# Point mutations in a nanobody against a THUMP domain

The target was the THUMP domain of a probable tRNA sulfurtransferase from *Clostridium botulinum*.

Target sequence: NESIKRLSNVFGVSEVAVVDVVEIDMDSIKKSSLEKLIEAEGKTFKVSTNRANKNFEGNSTDISRDIGAYILSNYNDEMNVDVKTPDILINVEIRNKNAYVWSNK

Starting nanobody, numbered sequentially rather than by an antibody scheme: EVQLVESGGGLVQAGGSLRLFCAASGFTVSSYLMAWLRQAPGKRREWVALILKDGDTIYAKSVKDRFTISRDNAKNTVSLQMNSLKPEDTAIYFCAKIDGRNGLRAASWGQGTQVTVSS

This is the structural model for those sequences.
Amino acid sequence: NESIKRLSNVFGVSEVAVVDVVEIDMDSIKKSSLEKLIEAEGKTFKVSTNRANKNFEGNSTDISRDIGAYILSNYNDEMNVDVKTPDILINVEIRNKNAYVWSNK
Amino acid sequence: EVQLVESGGGLVQAGGSLRLFCAASGFTVSSYLMAWLRQAPGKRREWVALILKDGDTIYAKSVKDRFTISRDNAKNTVSLQMNSLKPEDTAIYFCAKIDGRNGLRAASWGQGTQVTVSS
């Protein structure tokens, strides 16, 4: 589920990151997102979802909220959402065959 | 005071199995993300298995389908069943309570238990 890729060639960004490739279902996406927080440092996070697969249920805002709630349910009160200046930004890209999850921090 | 005591390590032949145990005190294991980590000589400590507050589990790819993490809430313990062991699984294994604020770097863990897999 993990590979090193040039994100600019896949997602139109100019950074190199370790990207998790997961099944296109919420359980796989949620677990991968939580993994990124376990390996990172910070008190705040944001989930940013791009739903390129328009057949995947839910809109990007609701998907991001659901992932965020899952993360918060597994942490004590010391982790919070910050949409402006998060310590940890979790990116989710949902495509036709796979979903992609990575963190810039 | 938080304490974690790992046990069950030892020497085992490749292909064999071991079960590790983690006795926790000073907190309730079901209230936190709990993990097994390992550190091989000359390598960074890495997580291998996580058990979430709701009981869901997540595994590193190198151990998926071979290792099983479990939790006994009545005994306040976490276990790691390790099957189909390989020489590359040789490491000191640590049980960890994960602090979301600082991730693995500030996690509480015990002294560890040595697992050695011979070829």

No binding was measured, and every structure and effect described here is a computed prediction.

## 1. G100P

Gly100, in the binder's CDR3 loop, lay in faint contact with target Gly42, Tyr75 and Met79. Modeled with proline there, the binder appeared to bind far more weakly. No reliable binding pose emerged, perhaps because the loop needed glycine's small size or backbone freedom. The starting design remained the parent sequence, which only an improved mutant could replace.

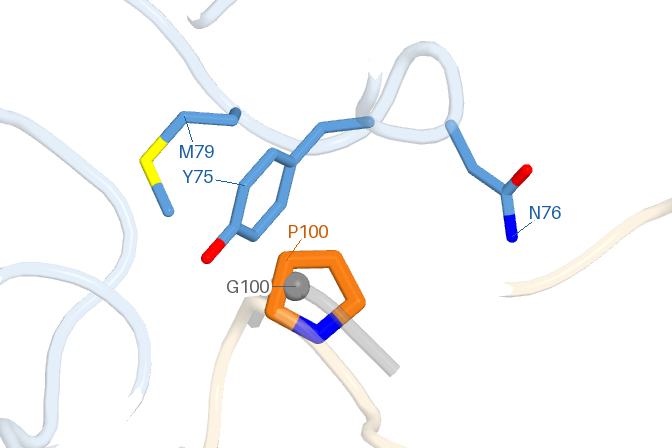
G100P with target Tyr75, Asn76 and Met79, showing the old residue in gray, the new one in orange and the target's in blue. In every panel, a dashed line is a polar contact in that particular model; a bond that most other predictions lack is treated as absent in the text.

## 2. G100V

Valine next replaced the same glycine, close to target Tyr75 and Met79. The predicted verdict was a severely impaired binder, again with no dependable pose. Valine lacks proline's ring, so the shared problem was probably added bulk or a backbone shape that favored glycine.

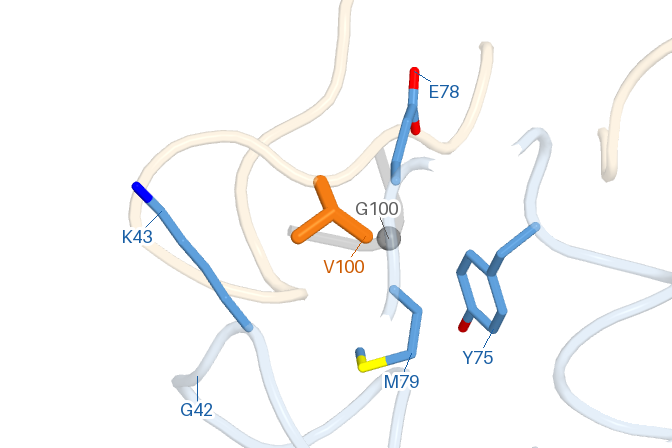
G100V among target Gly42, Lys43, Tyr75, Glu78 and Met79.

## 3. S31Y

Ser31, in the binder's CDR1, only grazed target Asn76. Tyrosine did essentially nothing to predicted binding. The mutant gained a backbone hydrogen bond to Asn76, but its aromatic ring apparently found nothing to rest against.

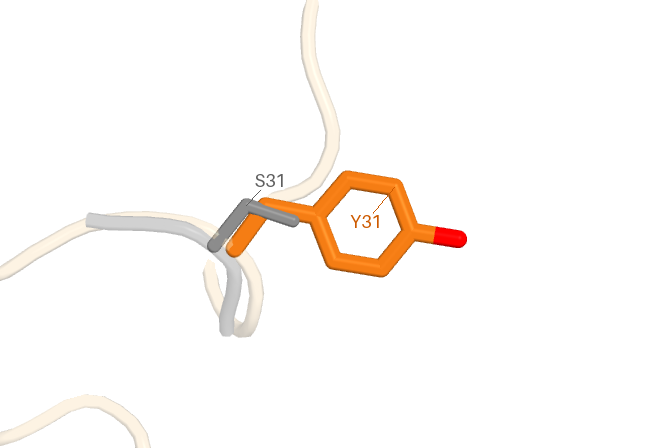
S31Y, with no target residue near enough to be drawn.

## 4. D56N

Asp56, in the binder's CDR2, sat near another negative charge, target Asp27. In the prediction, neutral asparagine appeared to have no real effect on binding.

The like-charge pairing disappeared, and binder Asn56 and Asp54 both hydrogen-bonded to target Tyr70. Binder Leu33 exchanged target Ile38 for Tyr75, while binder Trp47 picked up Ile38. These contacts did not explain the absence of a gain.

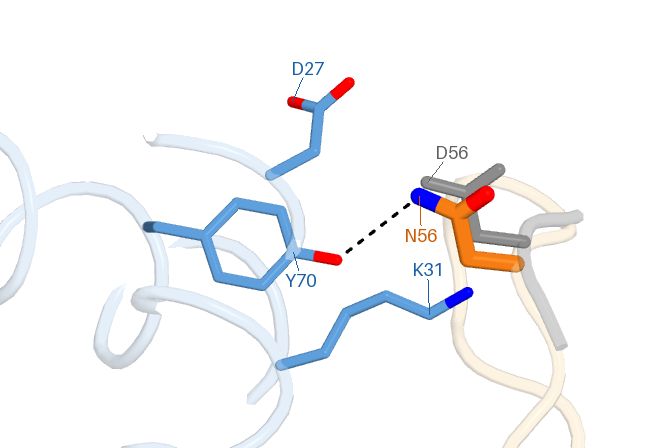
D56N with target Asp27, Lys31 and Tyr70.

## 5. L33I

Leu33, in the binder's CDR1, rested against Leu34 and Ile38 on a target helix. With isoleucine, predicted binding strength seemed level with that of the parent sequence. The new side chain kept target Ile38 and met Asn74 and Tyr75 in place of Leu34. This patch between helices apparently accepted either branching pattern in a nonpolar residue of this size.

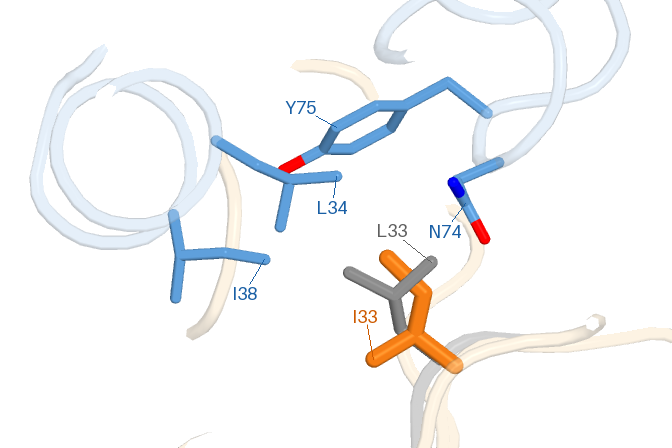
L33I with target Leu34, Ile38, Asn74 and Tyr75.

## 6. L33F

Phenylalanine put an aromatic ring where binder Leu33 had touched target Leu34 and Ile38. The computation placed this mutant below the parent sequence and left its pose uncertain. Since phenylalanine is also hydrophobic, its larger, flatter shape was the likely difficulty.

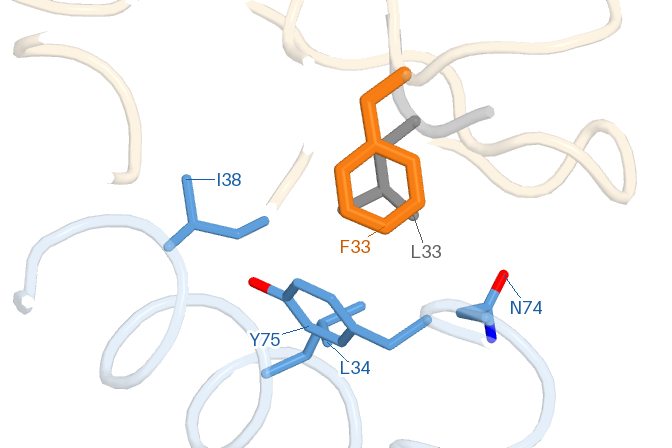
L33F beside target Leu34, Ile38, Asn74 and Tyr75.

## 7. Y32F

Tyr32, in the binder's CDR1, lay against Asn76 in a target loop. Removing its hydroxyl left modeled binding essentially unaffected. Phe32 only brushed Asn76, and binder Arg101 lost its contact with the like-charged target Lys43. The hydroxyl seemed dispensable.

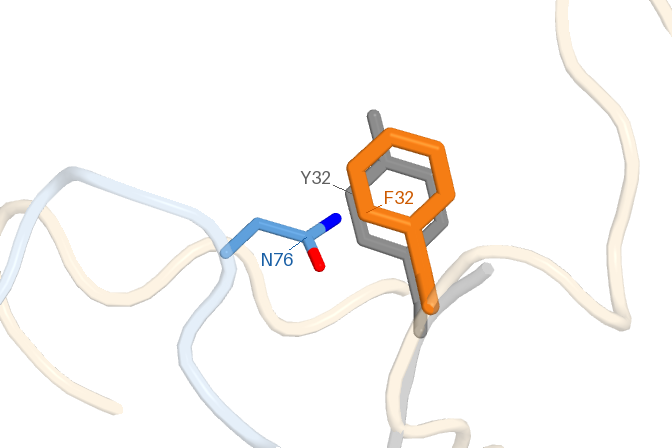
Y32F next to target Asn76.

## 8. N102Y

Asn102, in the binder's CDR3, made glancing contact with target Ala40 and Glu41. The tyrosine mutant was predicted to be an equivalent binder. Its ring merely skimmed target Ala40 and Lys43, probably burying too little surface to matter. Elsewhere, binder Leu33 reached target Tyr75, and the charge of binder Arg101 no longer lay close to Lys43.

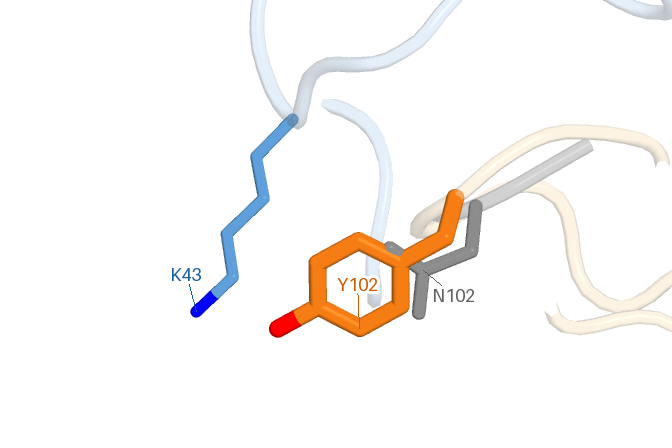
N102Y next to target Lys43.

## 9. Y32H

Histidine offered a smaller, polar ring where binder Tyr32 had met target Asn76. Relative to the parent sequence, it did almost nothing to computed binding. His32 touched Asn76 only lightly, binder Asn102 gained a main-chain hydrogen bond with target Gly42, and binder Ile58 lost target Glu35. Close packing at position 32 again seemed unnecessary.

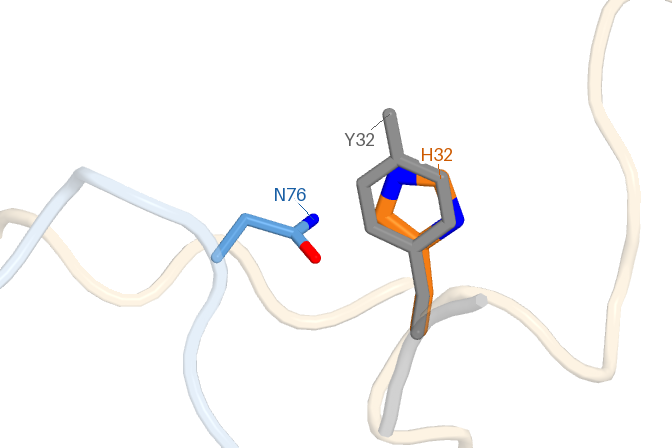
Y32H next to target Asn76.

## 10. L33Q

Glutamine introduced an amide where binder Leu33 had contacted target Leu34 and Ile38. The mutation appeared to impair predicted binding greatly, and no convincing pose was found. Burying a polar group against these hydrocarbon side chains would probably cost hydrogen bonds to water without replacing them.

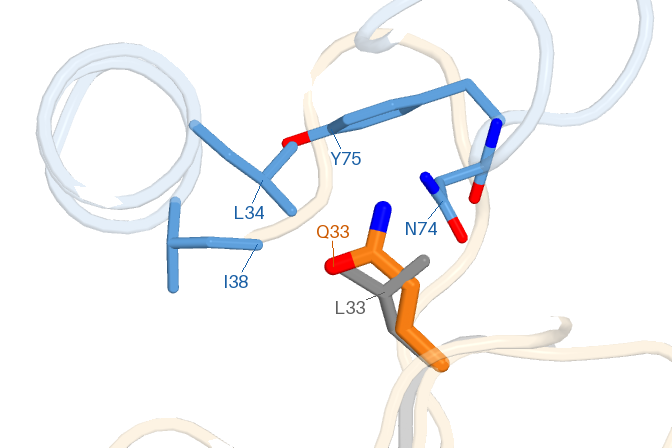
L33Q laid onto the pose of the parent sequence, with target Leu34, Ile38, Asn74 and Tyr75.

## 11. I58G

Ile58, in the binder's CDR2, lay across target Lys31 and Glu35, one helical turn apart. With glycine, predicted binding strength was far lower than for the parent sequence. The mutant could not be placed reliably. Deleting the side chain presumably removed packing against the helix and may also have loosened the binder's backbone.

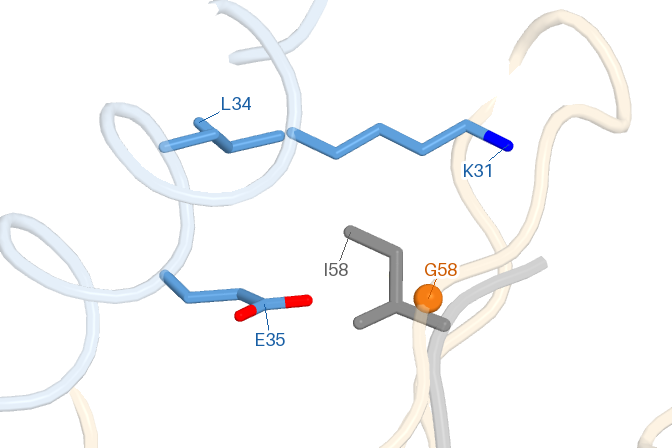
I58G with target Lys31, Leu34 and Glu35.

## 12. S31N

Asparagine replaced binder Ser31, which had scarcely reached target Asn76. The prediction put this mutant level with the parent sequence. Like tyrosine, asparagine gave a backbone hydrogen bond to Asn76, suggesting that the side chain mattered little here.

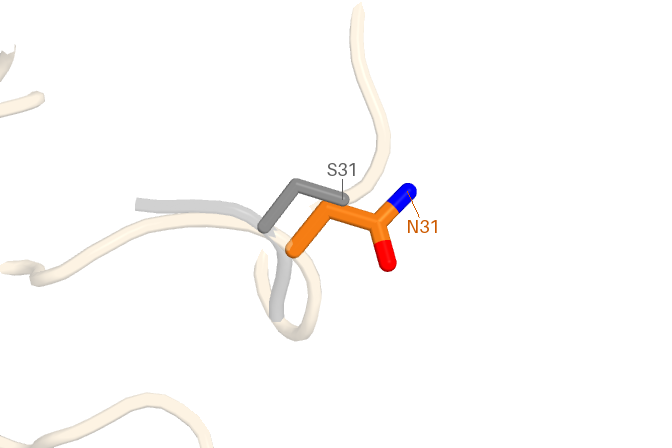
S31N, with no target residue close enough to show.

## 13. I58Y

Tyrosine enlarged the side chain where binder Ile58 had spanned target Lys31 and Glu35. In the model, it appeared to weaken binding sharply. No trustworthy pose was available to explain the loss, but a long, rigid ring may not have fitted against the helix.

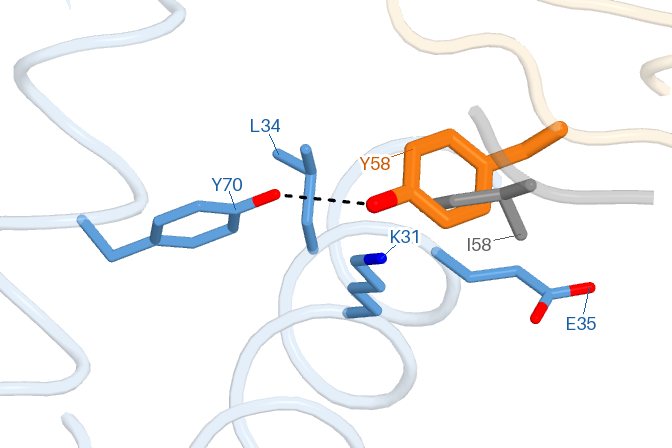
I58Y with target Lys31, Leu34, Glu35 and Tyr70.

## 14. I98V

Ile98, in the binder's CDR3, made marginal contact with target Ile38. Shortening it to valine gave a predicted equivalent of the parent sequence. Val98 had no persistent target contact, and binder Leu33 and Leu104 both lost their packing against Ile38. Why those losses cost nothing was unclear.

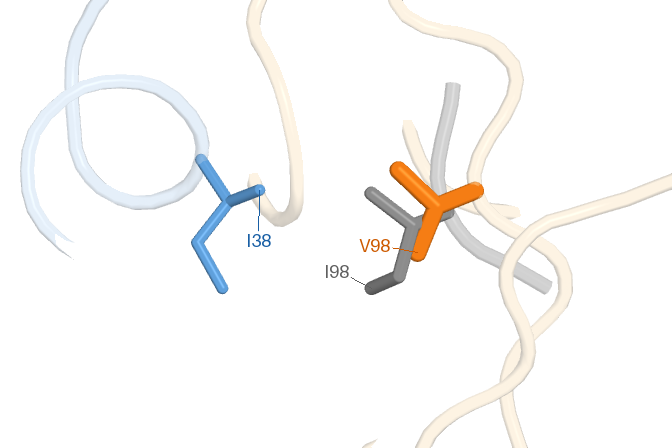
I98V next to target Ile38.

## 15. I58Q

Glutamine supplied a flexible, polar side chain where binder Ile58 had touched target Lys31 and Glu35. It made essentially no difference to predicted binding.

Gln58 still lay against target Lys31, and it hydrogen-bonded to that residue's backbone and to target Glu35 and Tyr70. These polar partners probably compensated for the lost hydrophobic surface, which would explain why glutamine was tolerated here but not at binder position 33.

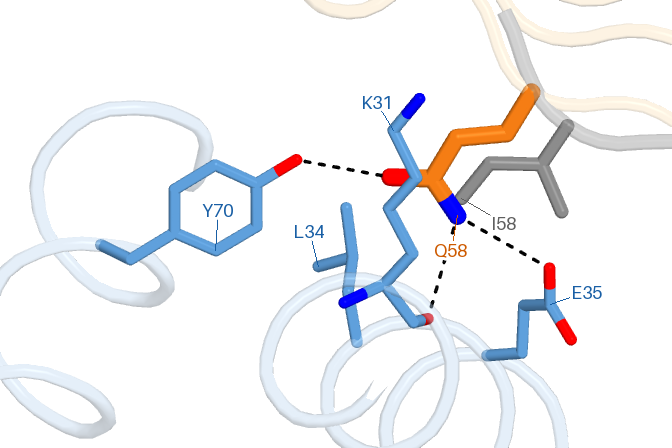
I58Q among target Lys31, Leu34, Glu35 and Tyr70.

## 16. L33K

Lysine brought a positive charge to the spot where binder Leu33 had met target Leu34 and Ile38. It appeared to impair modeled binding severely, leaving no well-defined pose. As with glutamine, the likely cause was the cost of stripping water from a polar group at a nonpolar patch.

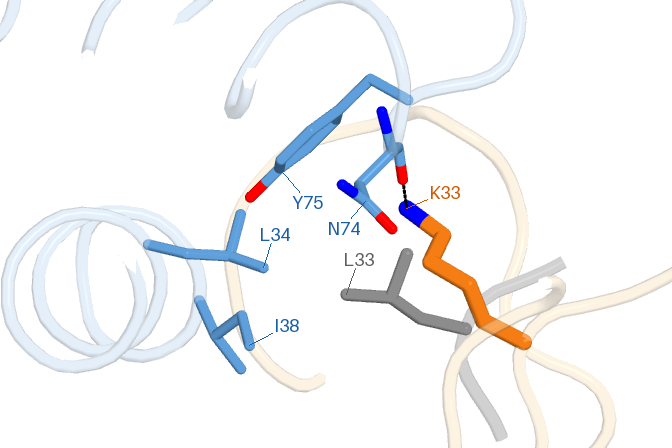
L33K with target Leu34, Ile38, Asn74 and Tyr75.

## 17. L52Y

Leu52, in the binder's CDR2, bridged target Leu34 and Asn74. With tyrosine, computed binding strength fell far below that of the parent sequence. The binder's placement became uncertain, plausibly because the space between the target helices could not hold the larger ring.

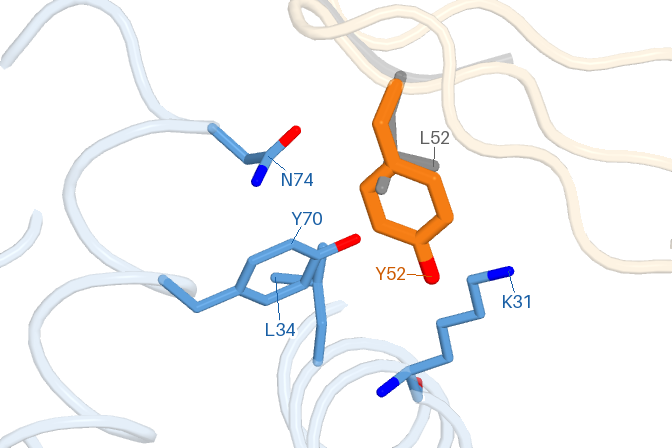
L52Y with target Lys31, Leu34, Tyr70 and Asn74.

## 18. D99R

Asp99, in the binder's CDR3, lay near the similarly negative target Glu78, and arginine reversed its charge. The prediction placed this mutant above the parent sequence, so D99R was carried forward.

Arg99 made only light contact with target Asn76 and Glu78, while binder Asn102 gained a main-chain hydrogen bond with target Gly42. That bond had also appeared with Y32H without a net benefit, so the likelier cause was the exchange of repulsion for attraction, which does not require tight contact.

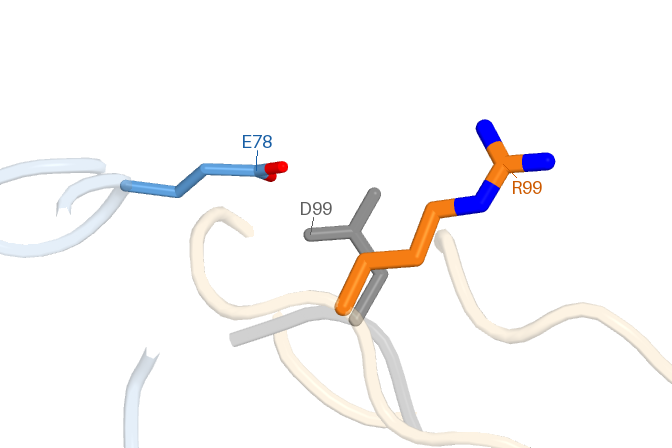
D99R next to target Glu78.

## 19. D54N

Asp54, in the binder's CDR2, had no lasting target contact in the parent sequence, which now contained Arg99. Modeled as asparagine, it appeared to enhance binding greatly, and the mutation was kept.

Asn54 settled against target Asn74 and formed a backbone hydrogen bond to it. Binder Asp56 traded its salt bridge with target Lys31 for packing against that residue and a hydrogen bond to target Tyr70. Binder Leu33 shifted from target Leu34 to Tyr75, and binder Lys53 lost its hydrogen bond to the backbone of target Ser73. An amide sheds water more easily than a carboxylate, which may have let the loop sit closer to the helix.

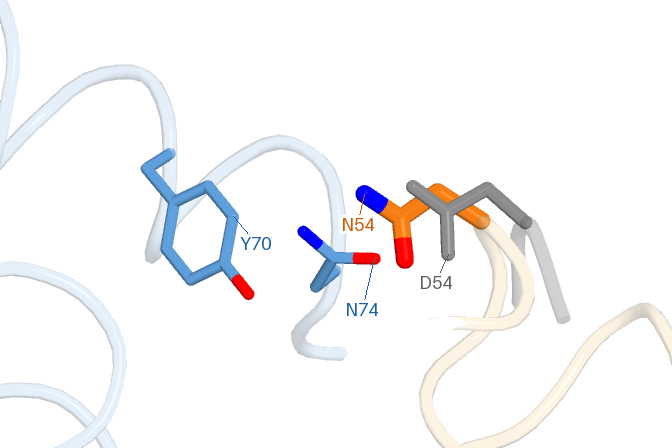
D54N with target Tyr70 and Asn74.

## What the target favored

The best design was D99R+D54N, predicted to bind far better than the starting nanobody. In its confidently modeled interface, binder Arg99 formed a salt bridge with target Glu78.

Final sequence: EVQLVESGGGLVQAGGSLRLFCAASGFTVSSYLMAWLRQAPGKRREWVALILKNGDTIYAKSVKDRFTISRDNAKNTVSLQMNSLKPEDTAIYFCAKIRGRNGLRAASWGQGTQVTVSS

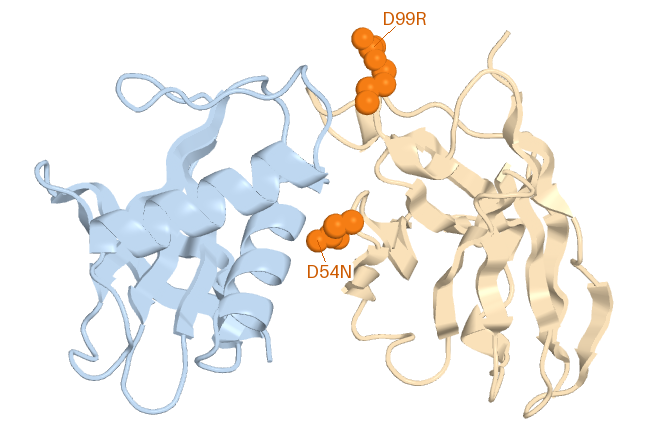
The final complex, with the target in pale blue, the binder in pale orange and the D99R+D54N side chains as orange spheres.

The predictions favored medium-sized aliphatic side chains against the target helices: leucine or isoleucine at binder position 33, facing target Ile38 and Tyr75, and leucine at 52, facing target Leu34, Tyr70 and Asn74. Binder position 58 accepted isoleucine or glutamine against target Lys31, and position 100 did best as glycine. The gains came from replacing acidic residues, with neutral asparagine at 54 beside target Asn74 and positive arginine at 99 beside target Glu78. Neutralizing binder Asp56 brought no such benefit.

Binder Trp47, Leu104 and Arg105 also supported the modeled interface, contacting target Glu39, Ile38 and Glu41 respectively, but were never varied. Binder positions 31, 32, 98 and 102 tolerated the substitutions tried. The predictions argued against aromatic rings at 33, 52 and 58, polar or charged residues at 33, glycine at 58, and proline or valine at 100.